# Antibody substitutions against a plasmid stabilization protein

The target is the Plasmid stabilization system protein from Flavobacteriaceae: MNVEITEIAEKTFYQIISNYNDSKSAKFSSQTLSVIQMIAQNNHIGSKYKKTCFRKFLISNQVYLFYTIEKQTIYIALFWDNKRNPTELDVILNF

The starting antibody Fv, with heavy (HC) and light (LC) chains each numbered sequentially: VH: QVQLVQSGAEVKKPGASVKVSCKAFGYRFTVYRIHWVRQAPGQGLEWVGWIRPRNGDTNYAQKFQGRVTMTRDTSISTAYMELSRLRSDDTAVYYCARQLLRYTPLDIWGQGTMVTVSS VL: DIQMTQSPSSVSASVGDRVTIACRASESISGYLNWYQQRPGKAPQLLIYAASNLQSGVPSRFSGSGSGTDFTLTINSLQPEDFATYYCQQYLSYPYTFGGGTKLEIK

Co-folded model of the target and the binder:
């Protein structure tokens, strides 16, 4: 499986870890790669998000990975901190 | 198949420059950073720097600042590393490797390009 | 710069043996440590990331442990293909730095 990440997903990844100490950042990065591997083995383990094409999967206690699958590629669309205003999420996903 | 394919071996005299290429296959080139790492004969690994193909941003190890230039051509999915004012201790195999995000590993490496600097 | 010190620099072992390789950072790197395998004439290949996570496709006989400054790579039941040089690498801060390597040779 190939992995692709959007510019928005990259920005939100760094926004999330900017508030973490080094230990928590290392753990979060490894959890992210572990989740990507699980999605590669079972493309639909994440929950469908509303009526969108996106699926979500919990990486940590409050952060979701939003993704889609096309052919042999995992498209990482967004890292979402669930403590943020949910109306911002729908705007970012063009929903 | 995901791979990085590098240009062939180079032999240079001290004071010259060398430009090594790294062509990406099987993935979207602009998504991953490209790192350059060198290995002198019989020695360990030394980080040179990285380039972000999406926008051309670079970060160089201080040891190479002023002598190294990293560029890319996104139309042919190719990264370049140019090292100037070569000296004999620049003799090494130069590797490119890709990285998804800042705190993730270098997961795919090119085959290496031997650069020999001799008088 | 964060210095990475590996020990031993070389080790002789037989197929089926258990081998342990140590890596020490000059200051805390939390869990930001990778392990690479390099066969002669080949590029490094990722084995372990974030101190203890196996890269996809890496056999379970490889394991990593440690945090802070002290890290260990363990290879259980050595196979003929495991005779190579092993490098640790910190990726907490720039410049990225590598250990000096541990050459694993057949006895």
């Amino acid at each position: 499986m190939n992995v692709e990440i959007t510019e928005i997903a990259e920005k939100t990844f760094y926004q999330i870890i900017s508030n973490y100490n080094d230990s928590k950042s290392a753990k979060f990065s490894s959890q992210t790669l572990s989740v990507i591997q699980m999605i590669a083995q079972n493309n639909h383990i994440g929950s469908k998000y509303k009526k969108t094409c996106f699926r979500k999967f919990l990486i940590s206690n409050q952060v979701y990975l939003f993704y889609t699958i096309e052919k042999q590629t995992i498209y990482i669309a967004l890292f979402w901190d669930n403590k943020r205003n949910p109306t911002e999420l729908d705007v970012i996903l063009n929903f | 198949q995901v791979q990085l394919v590098q240009s062939g071996a180079e032999v240079k005299k001290p004071g010259a420059s060398v430009k090594v290429s790294c062509k990406a296959f099987g993935y979207r080139f602009t998504v991953y950073r490209i790192h350059w790492v060198r290995q002198a004969p019989g020695q360990g690994l030394e980080w040179v720097g990285w380039i972000r193909p999406r926008n051309g941003d670079t970060n160089y190890a201080q040891k190479f600042q002023g002598r190294v230039t990293m560029t890319r051509d996104t139309s042919i999915s190719t990264a370049y590393m140019e090292l100037s004012r070569l000296r004999s201790d620049d003799t090494a195999v130069y590797y490119c490797a890709r990285q998804l995000l800042r705190y993730t590993p270098l997961d795919i490496w090119g085959q290496g390009t031997m650069v020999t600097v001799s008088s | 710069d964060i210095q990475m010190t590996q020990s031993p620099s070389s080790v002789s072992a037989s197929v089926g043996d258990r081998v342990t390789i140590a890596c020490r950072a000059s200051e805390s790197i939390s869990g930001y440590l990778n392990w690479y395998q390099q066969r002669p004439g080949k590029a490094p290949q990722l084995l372990i990331y974030a101190a203890s996570n196996l890269q996809s496709g890496v056999p379970s006989r490889f394991s990593g442990s440690g945090s802070g400054t002290d890290f260990t790579l363990t290879i259980n039941s050595l196979q003929p293909e495991d005779f190579a040089t092993y490098y640790c690498q910190q990726y907490l801060s720039y410049p990225y730095t590598f250990g000096g390597g541990t050459k694993l040779e057949i006895k």

Every structure and binding effect here is computed, and none is measured.

## HC Arg33Tyr

HC Arg33, in CDR-H1, only grazes target Tyr14. With tyrosine in its place, the mutant is expected to be a stronger binder and becomes the parent, the design that further substitutions build on.

The ring lightly touches target Glu10 and Tyr14, while HC Arg54 gains a salt bridge to target Glu7. Removing one of several arginines from this region may help the others settle.

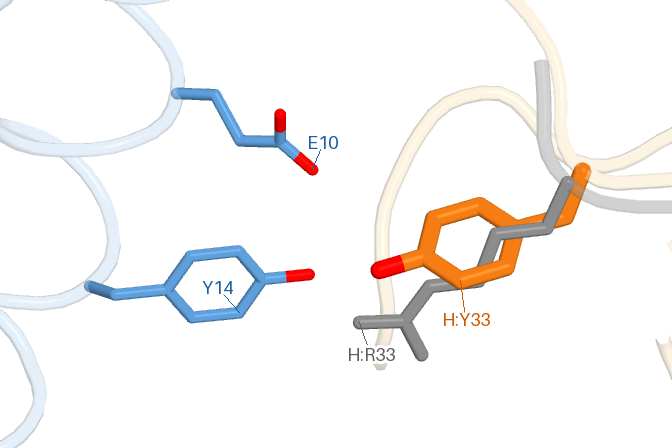
HC Arg33Tyr beside target Glu10 and Tyr14, with the old side chain gray, the new one orange and target residues blue. In every panel, a dashed line is a polar contact in that particular model; some don't hold up in repeat predictions, and the text doesn't count them.

## HC Tyr32Leu

HC Tyr32 hydrogen-bonds to the backbone of target Val3, on a strand. Leucine here brings a predicted loss, so the parent stays.

Leucine has no hydroxyl and finds no lasting contact, and HC Arg54 loses a salt bridge to target Glu10. Both changes probably contribute.

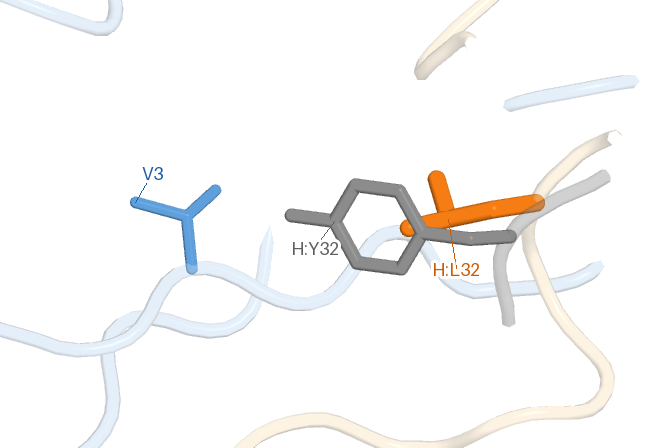
HC Tyr32Leu beside target Val3.

## HC Arg52Ser

In CDR-H2, HC Arg52 forms a salt bridge with target Glu10. Serine leaves predicted binding about level and is not kept.

The short side chain loses touch with the target, but new hydrogen bonds may compensate: HC Tyr33 to target Glu10, and LC Asn53 to target Ser30.

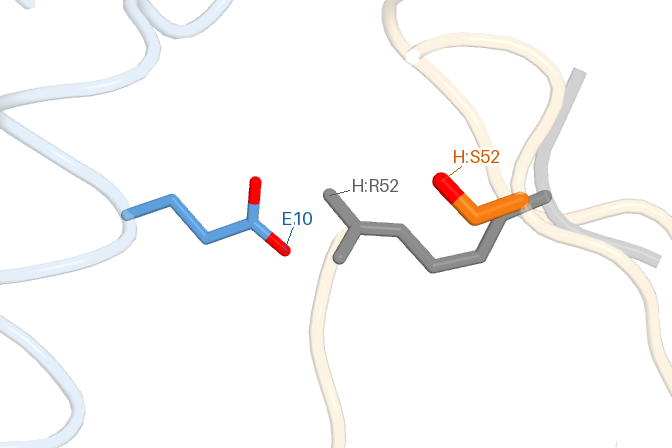
HC Arg52Ser beside target Glu10.

## HC Arg52Asn/Tyr103Gly and LC Tyr32Ala

Three large side chains shrink: HC Arg52, paired with target Glu10; HC Tyr103, against target Ser29; and LC Tyr32, which rests on target Ala26 and hydrogen-bonds to its backbone. The mutant is superior by the score and becomes the parent.

HC Asn52 hydrogen-bonds to target Glu10, while the glycine and alanine keep only faint contacts. LC Tyr49 gains a hydrogen bond to target Ser34, and HC Arg54 loses its bridge to target Glu7. Less bulk may let the antibody sit better against the helices, though no single substitution can be credited.

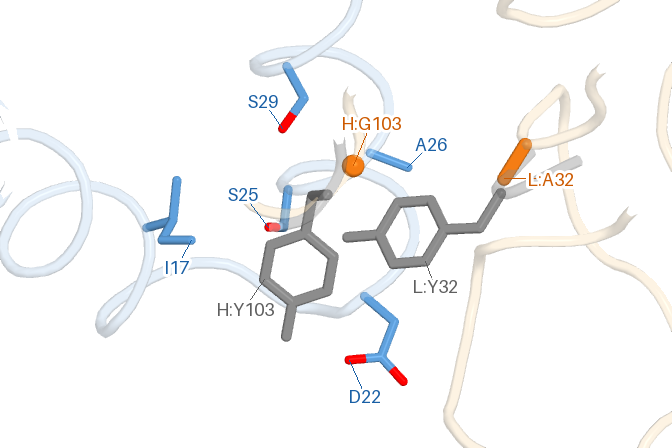
LC Tyr32Ala and HC Tyr103Gly with target Ile17, Asp22, Ser25, Ala26 and Ser29.

## LC Leu92Tyr

LC Leu92, in CDR-L3, lies against target Asp22. Tyrosine produces a large predicted loss and is dropped.

The ring touches both target Asp22 and Ser23, so the contacts do not explain the decline.

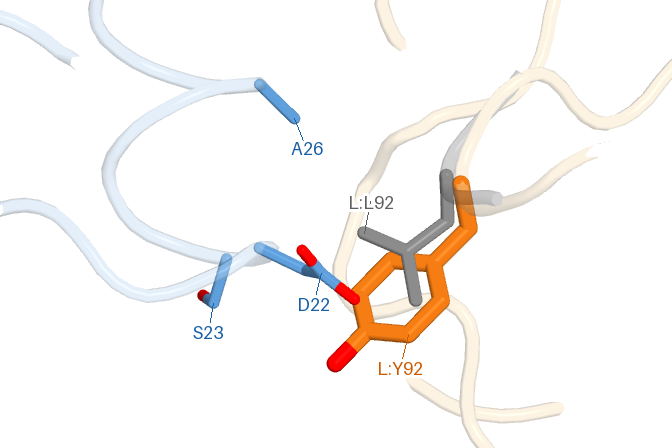
LC Leu92Tyr with target Asp22, Ser23 and Ala26.

## HC Arg28Lys/Tyr32Val and LC Ser30Leu

In the parent, HC Arg28 forms a salt bridge with target Glu4, HC Tyr32 skims target Val3, and LC Ser30 hydrogen-bonds to target Ser23. The triple mutant is far inferior by the score and is discarded.

Its placement on the target cannot be modelled reliably, which leaves the cause open.

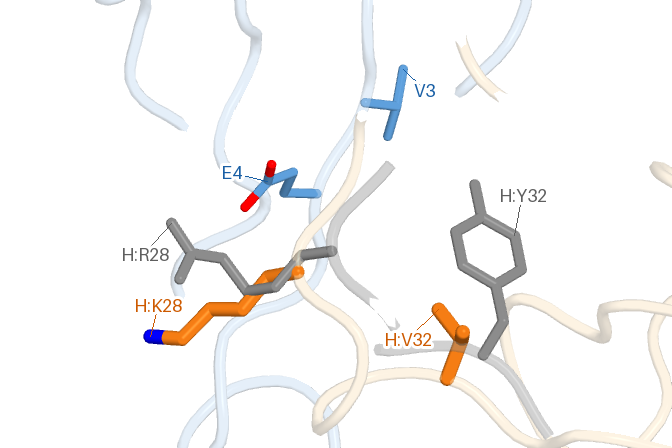
HC Arg28Lys/Tyr32Val near target Val3 and Glu4.

## HC Arg28Lys/Leu100Ala/Gly103Gln

HC Arg28 pairs with target Glu4. In CDR-H3, HC Leu100 covers target Val3 and HC Gly103 brushes target Ser29. Changing all three is expected to give a much weaker binder, and the parent stands.

No dependable bound structure emerges. Lost hydrophobic contact and crowding at HC position 103 are both possible causes.

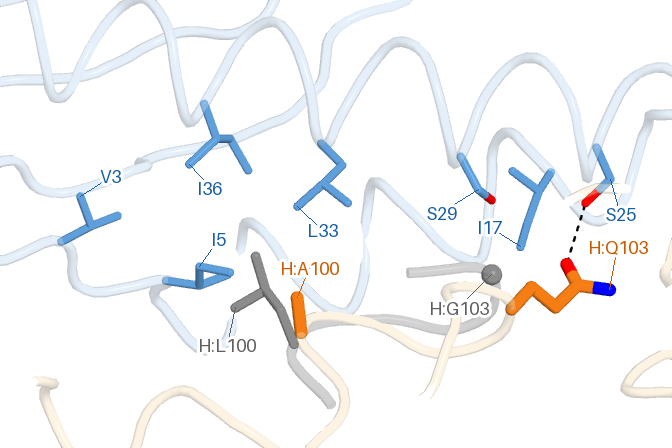
HC Leu100Ala/Gly103Gln with target residues including Val3, Ile5, Ser29 and Leu33.

## HC Val31Ile/Tyr33Arg/Asn52Arg

This mutant enlarges HC Val31, which sits on target Glu4 and Ile5. It also restores arginine at HC Tyr33 and Asn52, which hydrogen-bond to target Tyr14 and Glu10 respectively. The predicted loss is large, and nothing carries forward.

All three positions keep their partners, and LC Tyr91 gains a hydrogen bond to target Ser30. However, HC Leu100 slips off target Val3 and HC Leu101 off target Tyr14, suggesting that the combination unsettles CDR-H3.

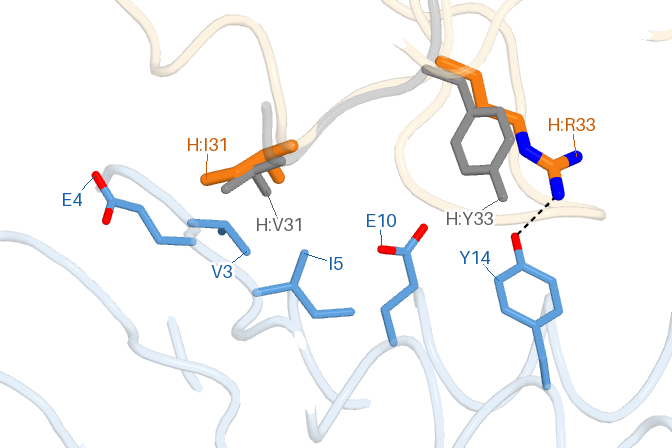
HC Val31Ile/Tyr33Arg with target Val3, Glu4, Ile5, Glu10 and Tyr14.

## HC Arg54Asn

HC Arg54 has three target partners: it hydrogen-bonds to the Ile5 backbone, lies along Glu7 and forms a salt bridge with Glu10. The asparagine mutant is far inferior by the score and is set aside.

Asparagine holds none of these contacts, and HC Asn52 also loses its bond to target Glu10. This acidic patch seems to need arginine's reach and charge.

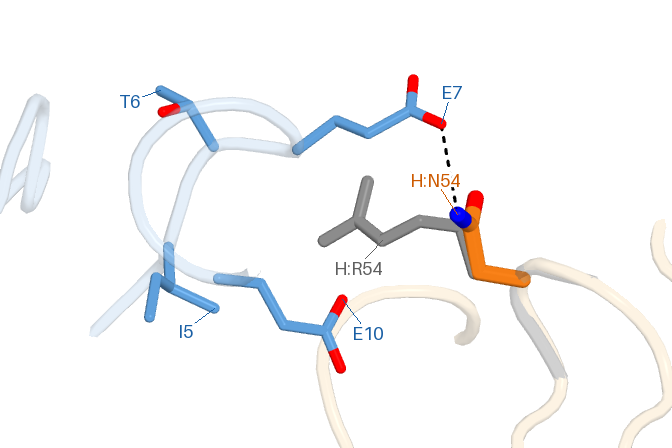
HC Arg54Asn with target Ile5, Thr6, Glu7 and Glu10.

## LC Ser93Tyr

LC Ser93 just reaches target Asp22. With tyrosine, the antibody is expected to be a much weaker binder, so serine stays.

The ring adds packing against target Asp22, which does not account for the loss. It may shield the carboxylate from water without balancing its charge.

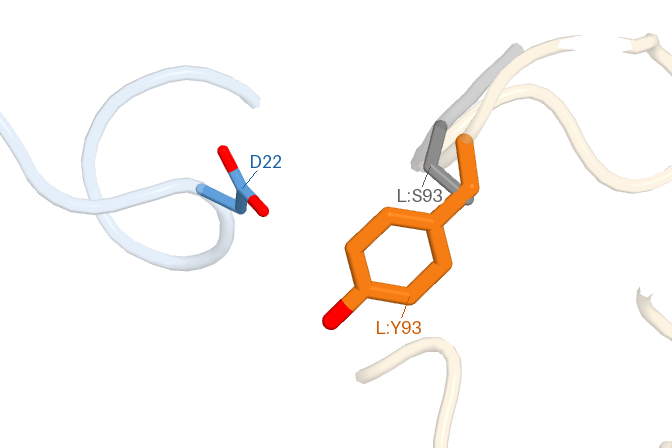
LC Ser93Tyr beside target Asp22.

## HC Arg102Lys

HC Arg102 leans on target Tyr14, and its backbone hydrogen-bonds to target Tyr14 and Ser29. Lysine is roughly equivalent by the score and is not adopted.

These contacts all survive, probably because lysine offers a similarly long side chain on the same backbone.

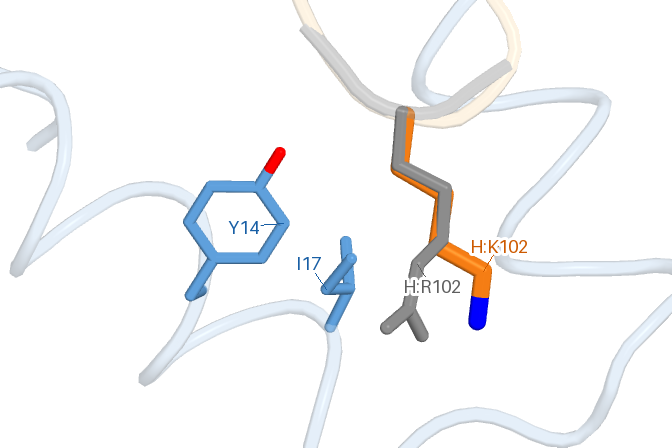
HC Arg102Lys with target Tyr14 and Ile17.

## HC Arg28Tyr/Arg102Thr and LC Asn53Ser

Here the substitutions fall on HC Arg28, paired with target Glu4; HC Arg102, against target Tyr14; and LC Asn53, which grazes target Ser34. A large predicted loss leaves the parent in place.

HC Thr102 and LC Ser53 preserve the old contacts, and LC Tyr91 adds a hydrogen bond to target Ser30. HC Tyr28 still touches target Glu4 but cannot form the salt bridge. That is a plausible cause, though it is not tested alone.

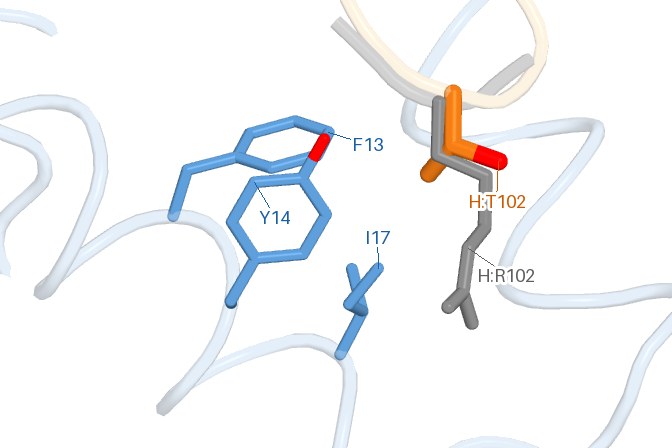
HC Arg102Thr with target Phe13, Tyr14 and Ile17.

## LC Ser30Tyr

In CDR-L1, LC Ser30 hydrogen-bonds to target Ser23. Tyrosine is inferior by the score and is not retained.

Ring packing replaces the hydrogen bond, apparently a poor trade against a small polar partner.

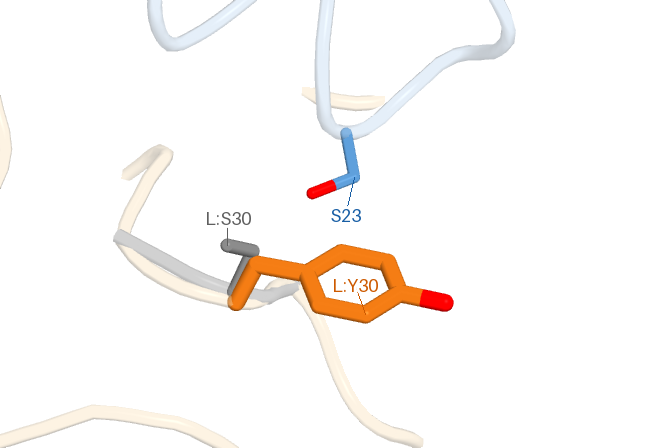
LC Ser30Tyr beside target Ser23.

## HC Leu101Val and LC Tyr91Phe/Leu92Tyr

HC Leu101 nestles among target Ile5, Phe13 and Tyr14. LC Tyr91 skims target Ala26 and Ser30, and LC Leu92 meets target Asp22. Substituting all three is expected to make a far weaker binder, so the parent remains.

The modelled complex is too uncertain to read. LC Leu92Tyr is costly by itself and could be enough, although the shorter valine may also underfill the hydrophobic patch.

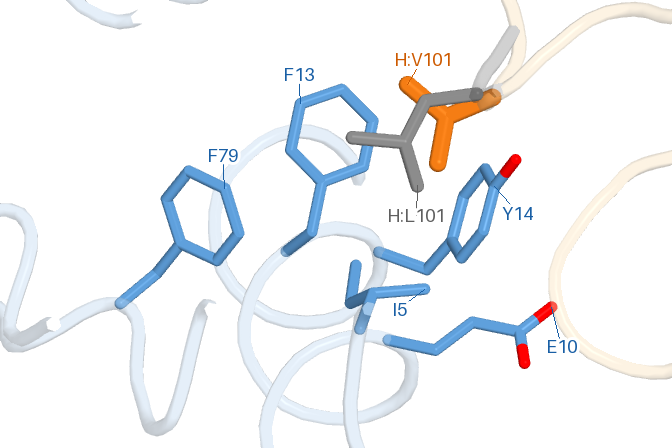
HC Leu101Val, overlaid on the parent's pose, with target Ile5, Glu10, Phe13, Tyr14 and Phe79.

## HC Asn52Thr

HC Asn52 hydrogen-bonds to target Glu10. Threonine makes little predicted difference, and asparagine stays.

Like serine earlier, threonine has no persistent target contact, which suggests that a direct bond from this position is dispensable.

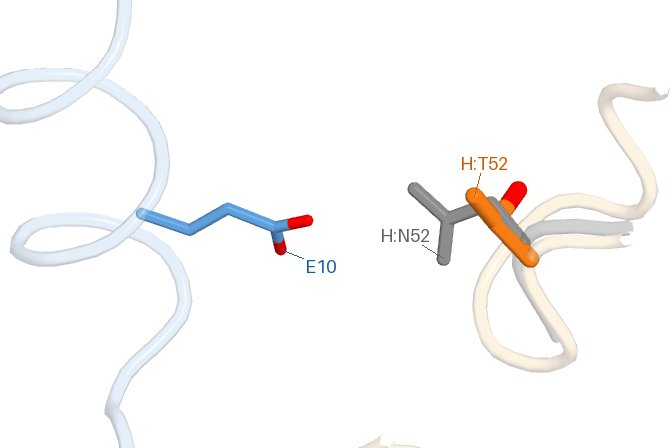
HC Asn52Thr beside target Glu10.

## LC Ser93Arg

LC Ser93, in faint contact with target Asp22, now changes to arginine. The result is a predicted gain and a new parent.

Arginine lies against target Asp22 and forms a salt bridge with it. Since tyrosine also packs there yet fares badly, the complementary charge is the likely benefit.

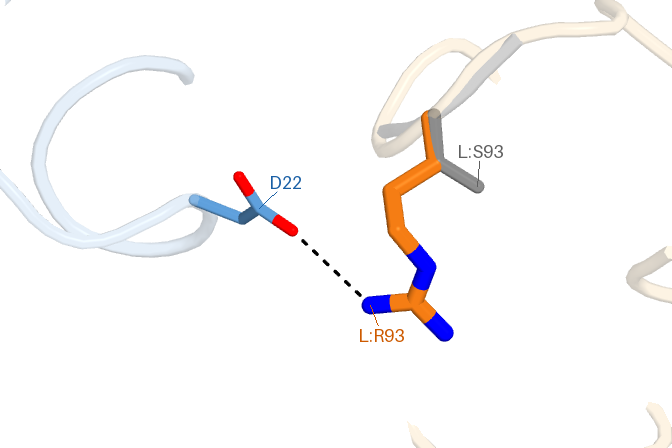
LC Ser93Arg beside target Asp22.

## LC Leu92Lys

The neighboring LC Leu92 also rests on target Asp22. The lysine mutant is expected to be a weaker binder and is dropped.

Lysine touches target Asp22 without forming a salt bridge, and LC Arg93 loses both its bridge and its packing. A second positive charge may push the arginine away.

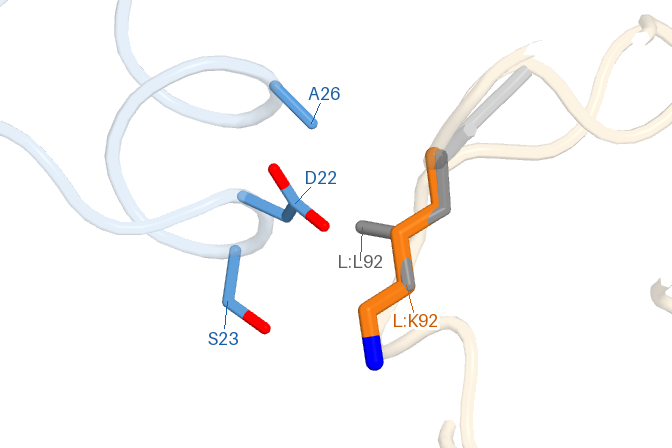
LC Leu92Lys with target Asp22, Ser23 and Ala26.

## HC Leu101Phe

HC Leu101 now contacts target Ile5, Phe13, Tyr14 and Phe79. Phenylalanine is far inferior by the score, so leucine stays.

The ring reaches target Thr32 but gives up target Tyr14. Both side chains are hydrophobic, so shape probably makes the difference.

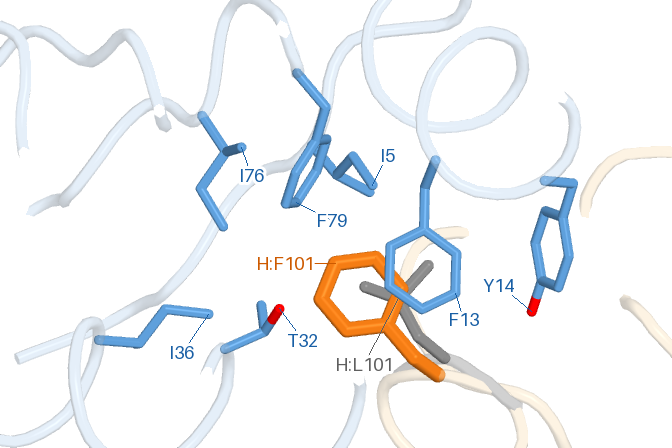
HC Leu101Phe with target residues including Ile5, Phe13, Tyr14, Thr32 and Phe79.

## HC Arg33Tyr/Arg52Asn/Tyr103Gly and LC Tyr32Ala/Ser93Arg

The best design carries these five substitutions. It is expected to be a much stronger binder than the starting antibody, and its interface is modelled with confidence.

Its sequence is: VH: QVQLVQSGAEVKKPGASVKVSCKAFGYRFTVYYIHWVRQAPGQGLEWVGWINPRNGDTNYAQKFQGRVTMTRDTSISTAYMELSRLRSDDTAVYYCARQLLRGTPLDIWGQGTMVTVSS VL: DIQMTQSPSSVSASVGDRVTIACRASESISGALNWYQQRPGKAPQLLIYAASNLQSGVPSRFSGSGSGTDFTLTINSLQPEDFATYYCQQYLRYPYTFGGGTKLEIK

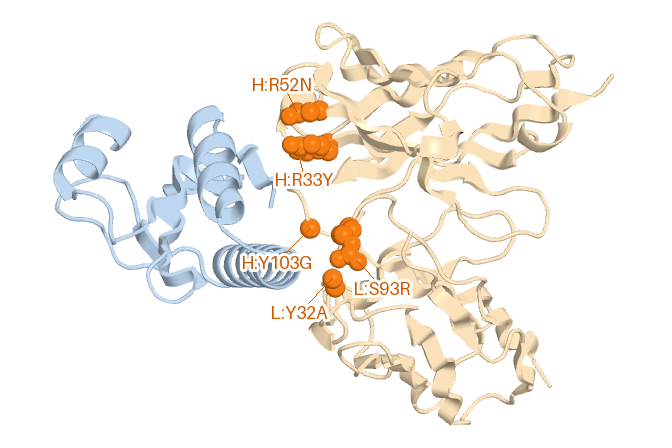
The final complex, with the target pale blue, the binder pale orange and side chains that differ from the start as orange spheres.

## What this target wants

The predictions favor arginines facing the target's acidic residues: HC Arg54 at Glu7 and Glu10, LC Arg93 at Asp22 and, less certainly, HC Arg28 at Glu4.

They also favor aliphatic packing, especially HC Leu101 among target Ile5, Phe13, Tyr14 and Phe79. HC Val31 and Leu100 cover the target strand, while HC Thr104, HC Pro105 and LC Tyr49 meet target Leu33.

Tyrosine is preferred at HC positions 32 and 33, serine at LC 30 and leucine at LC 92. Small residues appear to suit HC 103 and LC 32, though they are only tested in combination. HC 52 tolerates several polar residues, and HC 102 accepts lysine.

The predictions argue against shortening HC Arg54 to asparagine, placing lysine at LC 92 beside Arg93, or adding aromatic bulk at HC 101 or LC 30, 92 and 93.